Engineer: The target is a BolA family transcriptional regulator from Gammaproteobacteria.

Target sequence: MRPNELKSLLETAFPGARIEVASPDDVHFQAVVVAETFAGQATLARHRMVYAALGKRMGGEVHALSLRTLTPAEAEGG

Starting antibody Fv, numbered sequentially along each chain: VH: EVKLVESGGGLVKPGGSLKLSCAASGFSLSSHSMSWVRQTADKRLEWVASILRLGYTLYSGSVKGRFTISRDIARNILYLQMSSLRSEDTAMYYCARDAFFGYYFDHWGQGTLVTVSS VL: DVVVTQTPLSLPVSLGDQASISCRSSEVFDDEYDFASLEWYLQKPGQSPKLLIYKASNRAPGVPDRFSGSGSGTDFTLKISRVEAEDLGVYYCFDRTSVPYKFGGGTKLEIK

Modelled complex:
């Protein structure tokens, strides 16, 4: 999986979200997802929304994902 | 060799302003998330602010609206603009670098002291 | 907000002892695809903090193998198998699971 492919999948799943994806090896990923839909959600619930959006790709094409899930109120700029 | 050098600390009255600098060498600030962490006299550490690699900024509740983290990529300097300073902002201020791929502080500067006193 | 509780606050030891430091965080978790965002730092007297452990159990480069991190859920432990003089100082855990990020209150490792 390439970083831009993962970014596109996340953009489709979280319309209007701001998304950063990086990977040194196309297997291990770091992602930041800034979305209003995370408001009022605990971090584990936010992560599970992301995992659900990736579906079967989690544990396969996306071998490891270091995730930061933020609301626009928690993150500024970008 | 990665090196971080803070400066700009000093004595300031409550309600005052101060701008801290962190000069980075051995890497580009564009490649790493950066943070300010402060240490009070009782040795407690407090995360203050972060700027993520692509420019997102995060703030602790105690400083949000009063402090601004920023960077000058061309000069490789991280900043913390502090305003509306309070006595509880008195601390040693460290800049810290996150690893290239990760969220953990792999390098810290030596700190700069800010004292807010009447 | 996250509550991070570190115990003990002071840990007197003799050189060569095993030392154990606990960190409990109310929001730290270890899920099926990501490790806990829990770090350990050491601040030696007169120095800035330095990374020991990241992602709960990974030693930073150059950290001796007498240091080990473990734990799951909300409870984490740093162990030093044989304390040396260079290990003295204040140990901090750091939870960055959720904004705002929080340090534990610190544990001072000192000679009896």
């Amino acid at each position: 999986m390439r970083p831009n492919e993962l970014k596109s999948l996340l953009e489709t799943a979280f319309p209007g979200a701001r998304i950063e994806v990086a990977s040194p090896d196309d297997v291990h990923f770091q992602a930041v997802v800034v979305a209003e839909t995370f408001a009022g959600q605990a971090t584990l619930a936010r992560h599970r929304m992301v995992y659900a959006a990736l579906g079967k790709r989690m544990g396969g094409e996306v071998h490891a994902l270091s995730l930061r899930t933020l609301t626009p109120a928690e993150a500024e700029g970008g | 060799e990665v090196k971080l050098v803070e400066s700009g600390g000093g004595l300031v009255k409550p309600g005052g302003s101060l701008k801290l600098s962190c000069a980075a060498s051995g890497f580009s600030l564009s490649s790493h998330s950066m943070s300010w962490v402060r240490q009070t006299a009782d040795k407690r550490l407090e995360w203050v602010a972060s700027i993520l690699r692509l420019g997102y900024t995060l703030y602790s509740g105690s400083v949000k609206g009063r402090f601004t983290i920023s960077r000058d990529i061309a000069r490789n300097i991280l900043y913390l603009q502090m305003s509306s300073l309070r006595s509880e902002d008195t601390a040693m201020y460290y800049c810290a670098r996150d690893a290239f791929f990760g969220y953990y502080f792999d390098h810290w500067g030596q700190g700069t002291l800010v004292t807010v006193s009447s | 907000d996250v509550v991070v509780t570190q115990t003990p606050l002071s840990l007197p030891v003799s050189l060569g002892d095993q030392a154990s430091i606990s960190c409990r965080s109310s929001e730290v978790f270890d899920d099926e695809y990501d490790f806990a965002s829990l770090e350990w730092y050491l601040q030696k007297p007169g120095q800035s903090p330095k990374l020991l452990i990241y992602k709960a159990s990974n030693r930073a480069p150059g950290v001796p193998d007498r240091f080990s991190g473990s734990g799951s859920g909300t409870d984490f432990t740093l162990k030093i198998s044989r304390v040396e003089a260079e290990d003295l100082g204040v140990y901090y855990c750091f939870d960055r699971t959720s904004v705002p990020y929080k340090f534990g209150g610190g544990t001072k490792l000192e000679i009896k």

Analyst: Every structure and outcome here is computed, not measured.

Engineer: True or false: heavy Y103D would cost the binder some binding.

Analyst: False; predicted binding is about the same, and the starting design stays. In CDR-H3, tyrosine packs on target Q30 and R68, whereas aspartate hydrogen-bonds to Q30 and S66 and forms a salt bridge with R68. Heavy F101 loses some packing, so gains and losses may cancel.

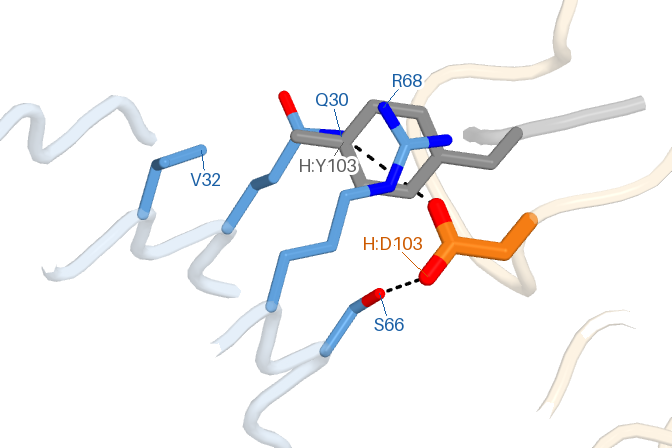
Heavy Y103D near target Q30, S66 and R68, with old side chains gray, new ones orange and target residues blue throughout the close-ups. Each close-up shows one of several predicted models, with close polar atoms joined by dashes; the text counts only contacts that most of the models share.

Engineer: Determine whether binding rises after heavy F101P/light S37E.

Analyst: Yes, predicted binding rises sharply, making this the running best. In CDR-H3, proline keeps phenylalanine's packing on target P24 and H28, gives up F29, and makes backbone hydrogen bonds to Q30 and S66. In CDR-L1, glutamate bridges to target R68 where serine had no steady contact. Loop stiffening and charge pairing may both contribute.

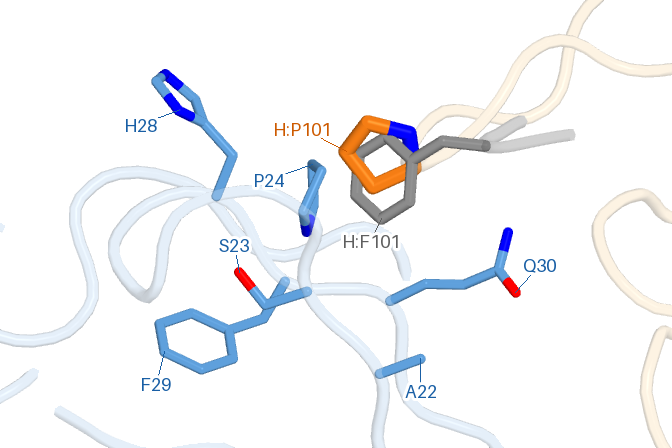
Heavy F101P beside target P24, H28, F29 and Q30.

Engineer: Where does heavy L52I/Y56K stand relative to the running best?

Analyst: Far behind in predicted binding, so it is dropped. Both CDR-H2 residues originally pack on target V32, with the tyrosine also covering R18, V34 and A75. The candidate has no reliable placement. Altered branching or a charge on this largely nonpolar patch could be responsible.

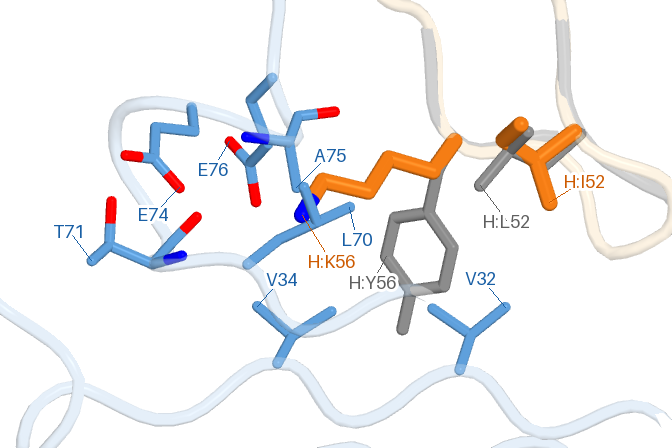
Heavy L52I/Y56K overlaid on the earlier pose, near target V32, V34 and A75.

Engineer: True or false: light E37Y/S98V would weaken binding.

Analyst: True; the predicted loss is large, and neither is kept. Tyrosine lacks glutamate's charge for target R68, and valine lacks the CDR-L3 serine's hydroxyl for hydrogen bonding to target T43. Without a trustworthy pose, those explanations remain inferences.

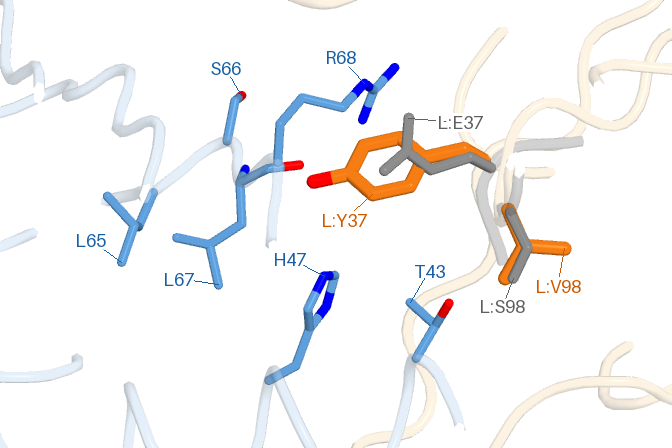
Light E37Y/S98V overlaid on the earlier pose, near target T43 and R68.

Engineer: Does binding rise after light V99L?

Analyst: Yes, it rises in the prediction, and this becomes the running best. Valine in CDR-L3 has no steady contact, while the longer leucine packs on target E74. That reach seems to outweigh light T97 losing its packing on target T43.

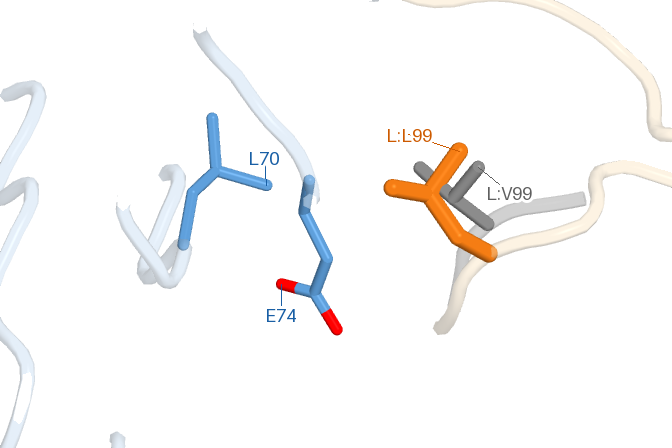
Light V99L near target L70 and E74.

Engineer: Where does heavy F100L stand?

Analyst: Far behind the running best in modelled binding, so phenylalanine stays. Its CDR-H3 ring covers target A22, S23, P24 and Q30, while leucine reaches only Q30. New salt bridges elsewhere apparently cannot replace that broad, flat contact.

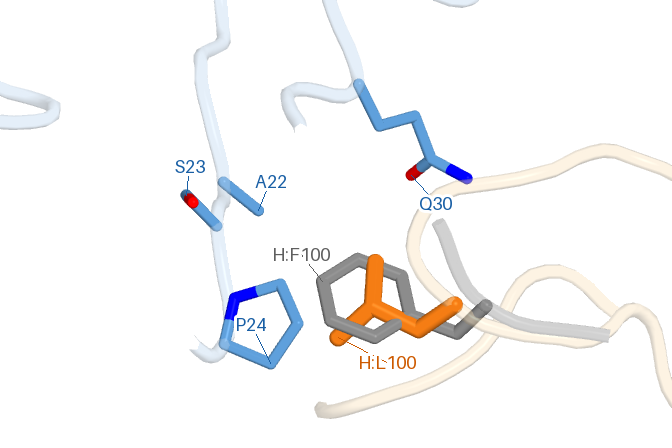
Heavy F100L beside target A22, S23, P24 and Q30.

Engineer: True or false: light Y101D would cost some binding.

Analyst: True, predicted binding falls, and tyrosine stays. This CDR-L3 residue trades a hydrogen bond to target R68 for a salt bridge, but light E37 loses its own bridge to R68 and heavy P101 its bond to target S66. The two acids may compete for one arginine.

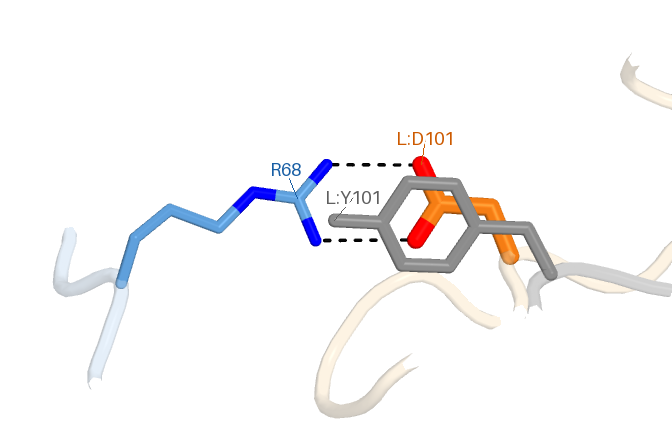
Light Y101D beside target R68.

Engineer: Determine whether binding rises after heavy T57I/light E37S.

Analyst: No, computed binding falls, and both are discarded. In CDR-H2, isoleucine makes a backbone hydrogen bond with target E76, which threonine only grazes. Serine, however, forfeits the R68 salt bridge, the likelier cause of the decline.

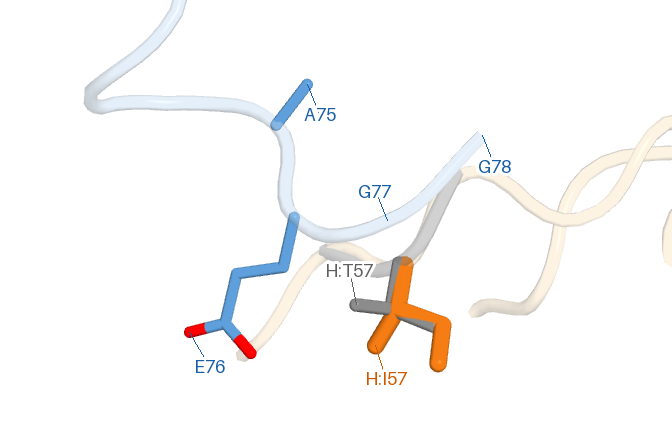
Heavy T57I near target A75, E76 and G77.

Engineer: How does light D34E/Y101R compare with the running best?

Analyst: It is predicted to bind far more weakly and is dropped. The CDR-L1 aspartate packs on and hydrogen-bonds to target H47 and Y51, and the tyrosine bonds to R68. No dependable pose emerges, but glutamate may overreach, and arginine may repel R68.

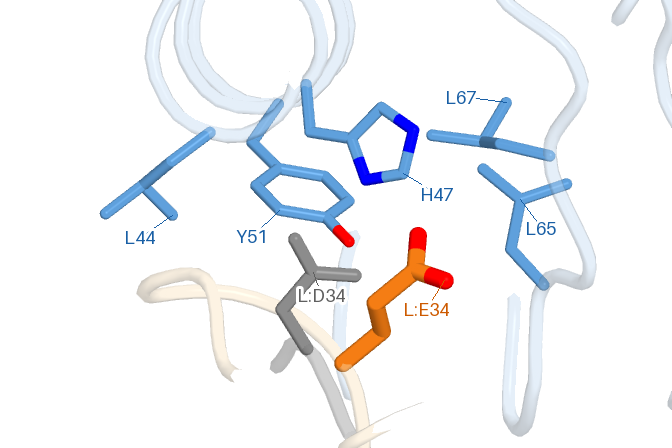
Light D34E overlaid on the earlier pose, near target H47 and Y51.

Engineer: True or false: heavy L52N/light E37M would reduce binding.

Analyst: True, by a wide predicted margin, so neither carries forward. Asparagine replaces a greasy contact on target V32 with a polar group, and methionine cannot form a salt bridge with R68. Either could matter, though the new contacts are uncertain.

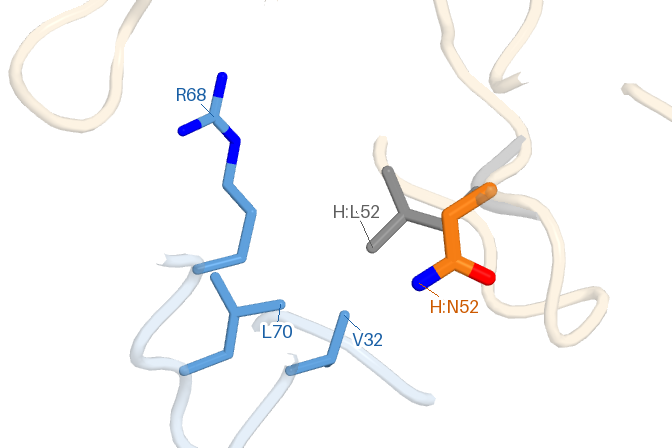
Heavy L52N overlaid on the earlier pose, near target V32, R68 and L70.

Engineer: Does binding rise with heavy T57S/light S98K?

Analyst: No, predicted binding falls, and the running best stands. Serine at heavy 57 gains the backbone bond to target E76, but lysine only brushes target T43, where the light serine made a hydrogen bond. A short hydroxyl probably fits there better.

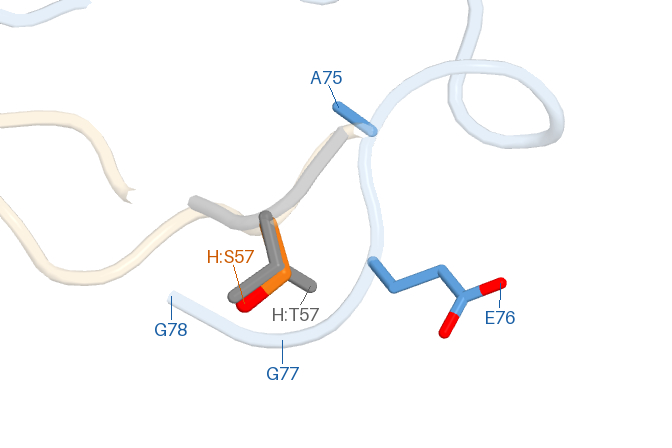
Heavy T57S near target A75, E76 and G77.

Engineer: Where does heavy Y103F/light F35N stand?

Analyst: Ahead in predicted binding, and it becomes the running best. Without the hydroxyl, heavy 103 keeps its packing on target Q30, S66 and R68 and adds L67. Light 35, in CDR-L1, makes no steady contact either way, although its neighbors F29 and D31 gain packing on target H47 and Y51. Either substitution could supply the gain.

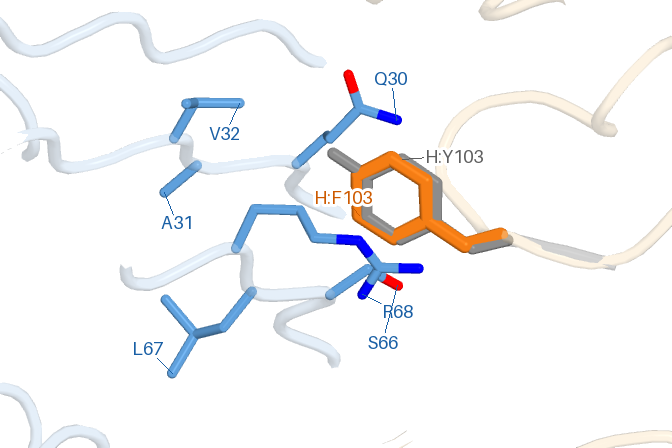
Heavy Y103F beside target Q30, S66, L67 and R68.

Engineer: True or false: heavy F103H/light Y33I would cost some binding.

Analyst: True; modelled binding drops steeply, and both are rejected. Histidine keeps phenylalanine's packing partners and adds hydrogen bonds to target Q30 and R68. In CDR-L1, isoleucine keeps tyrosine's contact with target Y51 but loses M58, and light D31 loses packing too. Thinner coverage there, or the cost of burying histidine, may explain it.

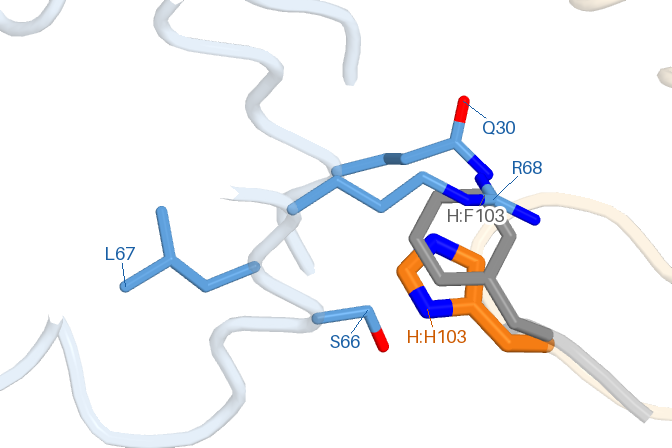
Heavy F103H beside target Q30, S66, L67 and R68.

Engineer: Determine whether binding rises after light K55Y/T97L.

Analyst: No, predicted binding stays roughly flat, so the running best remains. In CDR-L2, tyrosine hydrogen-bonds to target S66, which lysine hardly reaches. In CDR-L3, leucine packs on target T43 as threonine does. Light F29 loses its packing on target T43, L44 and H47, perhaps offsetting the gains.

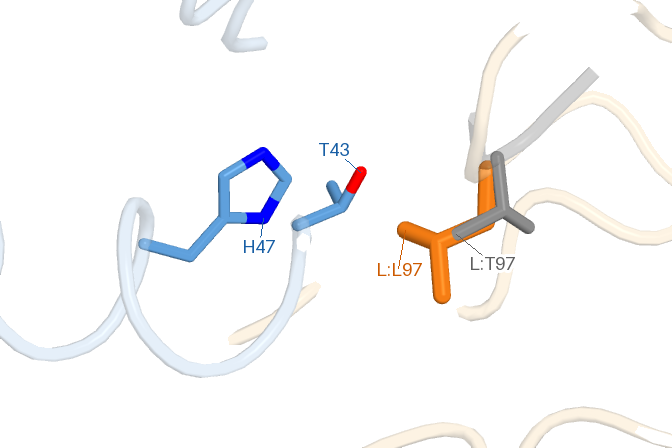
Light T97L near target T43 and H47.

Engineer: Where does heavy F100K stand?

Analyst: Far behind in predicted binding, and it is not kept. Of the ring's contacts with target A22, S23, P24 and Q30, lysine retains only A22. As with leucine, a side chain without the ring seems unable to span this patch.

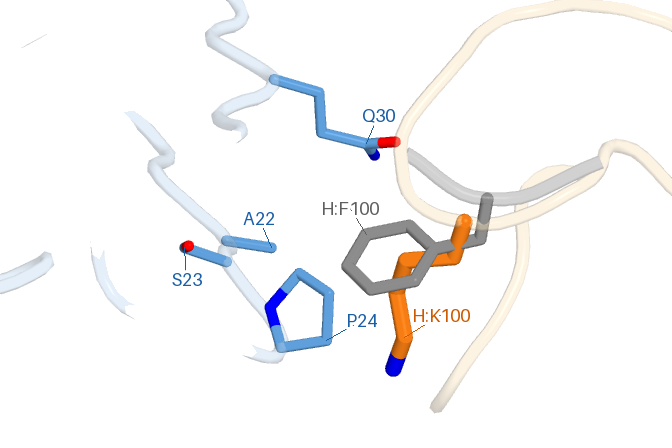
Heavy F100K beside target A22, S23, P24 and Q30.

Engineer: True or false: heavy T57Y/light Y101V would weaken binding.

Analyst: True, with a large predicted loss, so both are dropped. Heavy 57 keeps the backbone bond to target E76 that threonine now makes, and adds packing on E76 and G77. Valine loses tyrosine's hydrogen bond to R68 and makes no steady contact, which plausibly matters more.

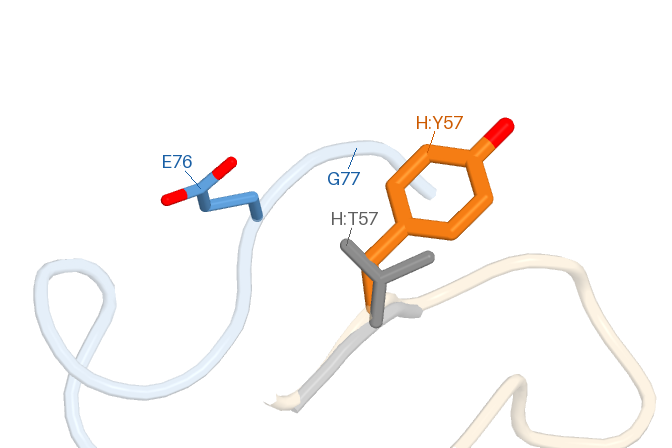
Heavy T57Y beside target E76 and G77.

Engineer: Does binding rise after heavy L58G/F103Y?

Analyst: No, computed binding falls sharply, and neither is kept. Glycine removes CDR-H2 packing on target L70 and A75, and tyrosine gives up phenylalanine's contact with L67. Heavy L52, R53 and Y56 also lose contacts, suggesting that glycine loosens the loop, though its effect is not isolated.

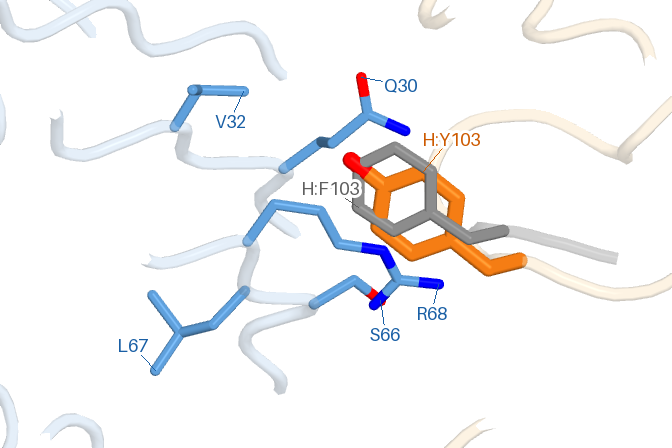
Heavy F103Y near target Q30, S66, L67 and R68.

Engineer: Which design is best overall?

Analyst: The one carrying heavy F101P/Y103F and light F35N/S37E/V99L. It has a confidently modelled interface and is predicted to bind far better than the starting design.

Final sequence: VH: EVKLVESGGGLVKPGGSLKLSCAASGFSLSSHSMSWVRQTADKRLEWVASILRLGYTLYSGSVKGRFTISRDIARNILYLQMSSLRSEDTAMYYCARDAFPGFYFDHWGQGTLVTVSS VL: DVVVTQTPLSLPVSLGDQASISCRSSEVFDDEYDNAELEWYLQKPGQSPKLLIYKASNRAPGVPDRFSGSGSGTDFTLKISRVEAEDLGVYYCFDRTSLPYKFGGGTKLEIK

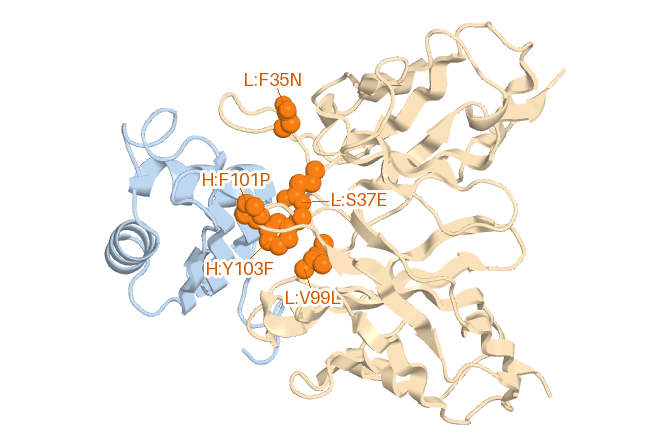
The final complex, with the target pale blue, the binder pale orange and side chains that differ from the start as orange spheres.

Engineer: What does this target want from a binder?

Analyst: The predictions favor an aromatic ring at heavy 100 across target A22, S23, P24 and Q30, and leucine at light 99 to reach E74; single substitutions support both. They also favor proline at heavy 101 and phenylalanine at heavy 103, although each arrives with another substitution. Target R68 appears best served by glutamate at light 37 alongside a hydrogen-bonding tyrosine at light 101.

On evidence from paired substitutions, they favor keeping heavy L52, Y56 and L58 against the nonpolar surface around target V32, V34, L70 and A75, light Y33 on target Y51 and M58, and a small hydroxyl at light 98 for T43.

They disfavor removing the heavy 100 ring, stripping CDR-H2 of hydrophobic bulk, neutralizing light 37 or putting a charge at light 101. Extra hydrogen bonds and salt bridges often bring no predicted gain when existing contacts are lost along the way.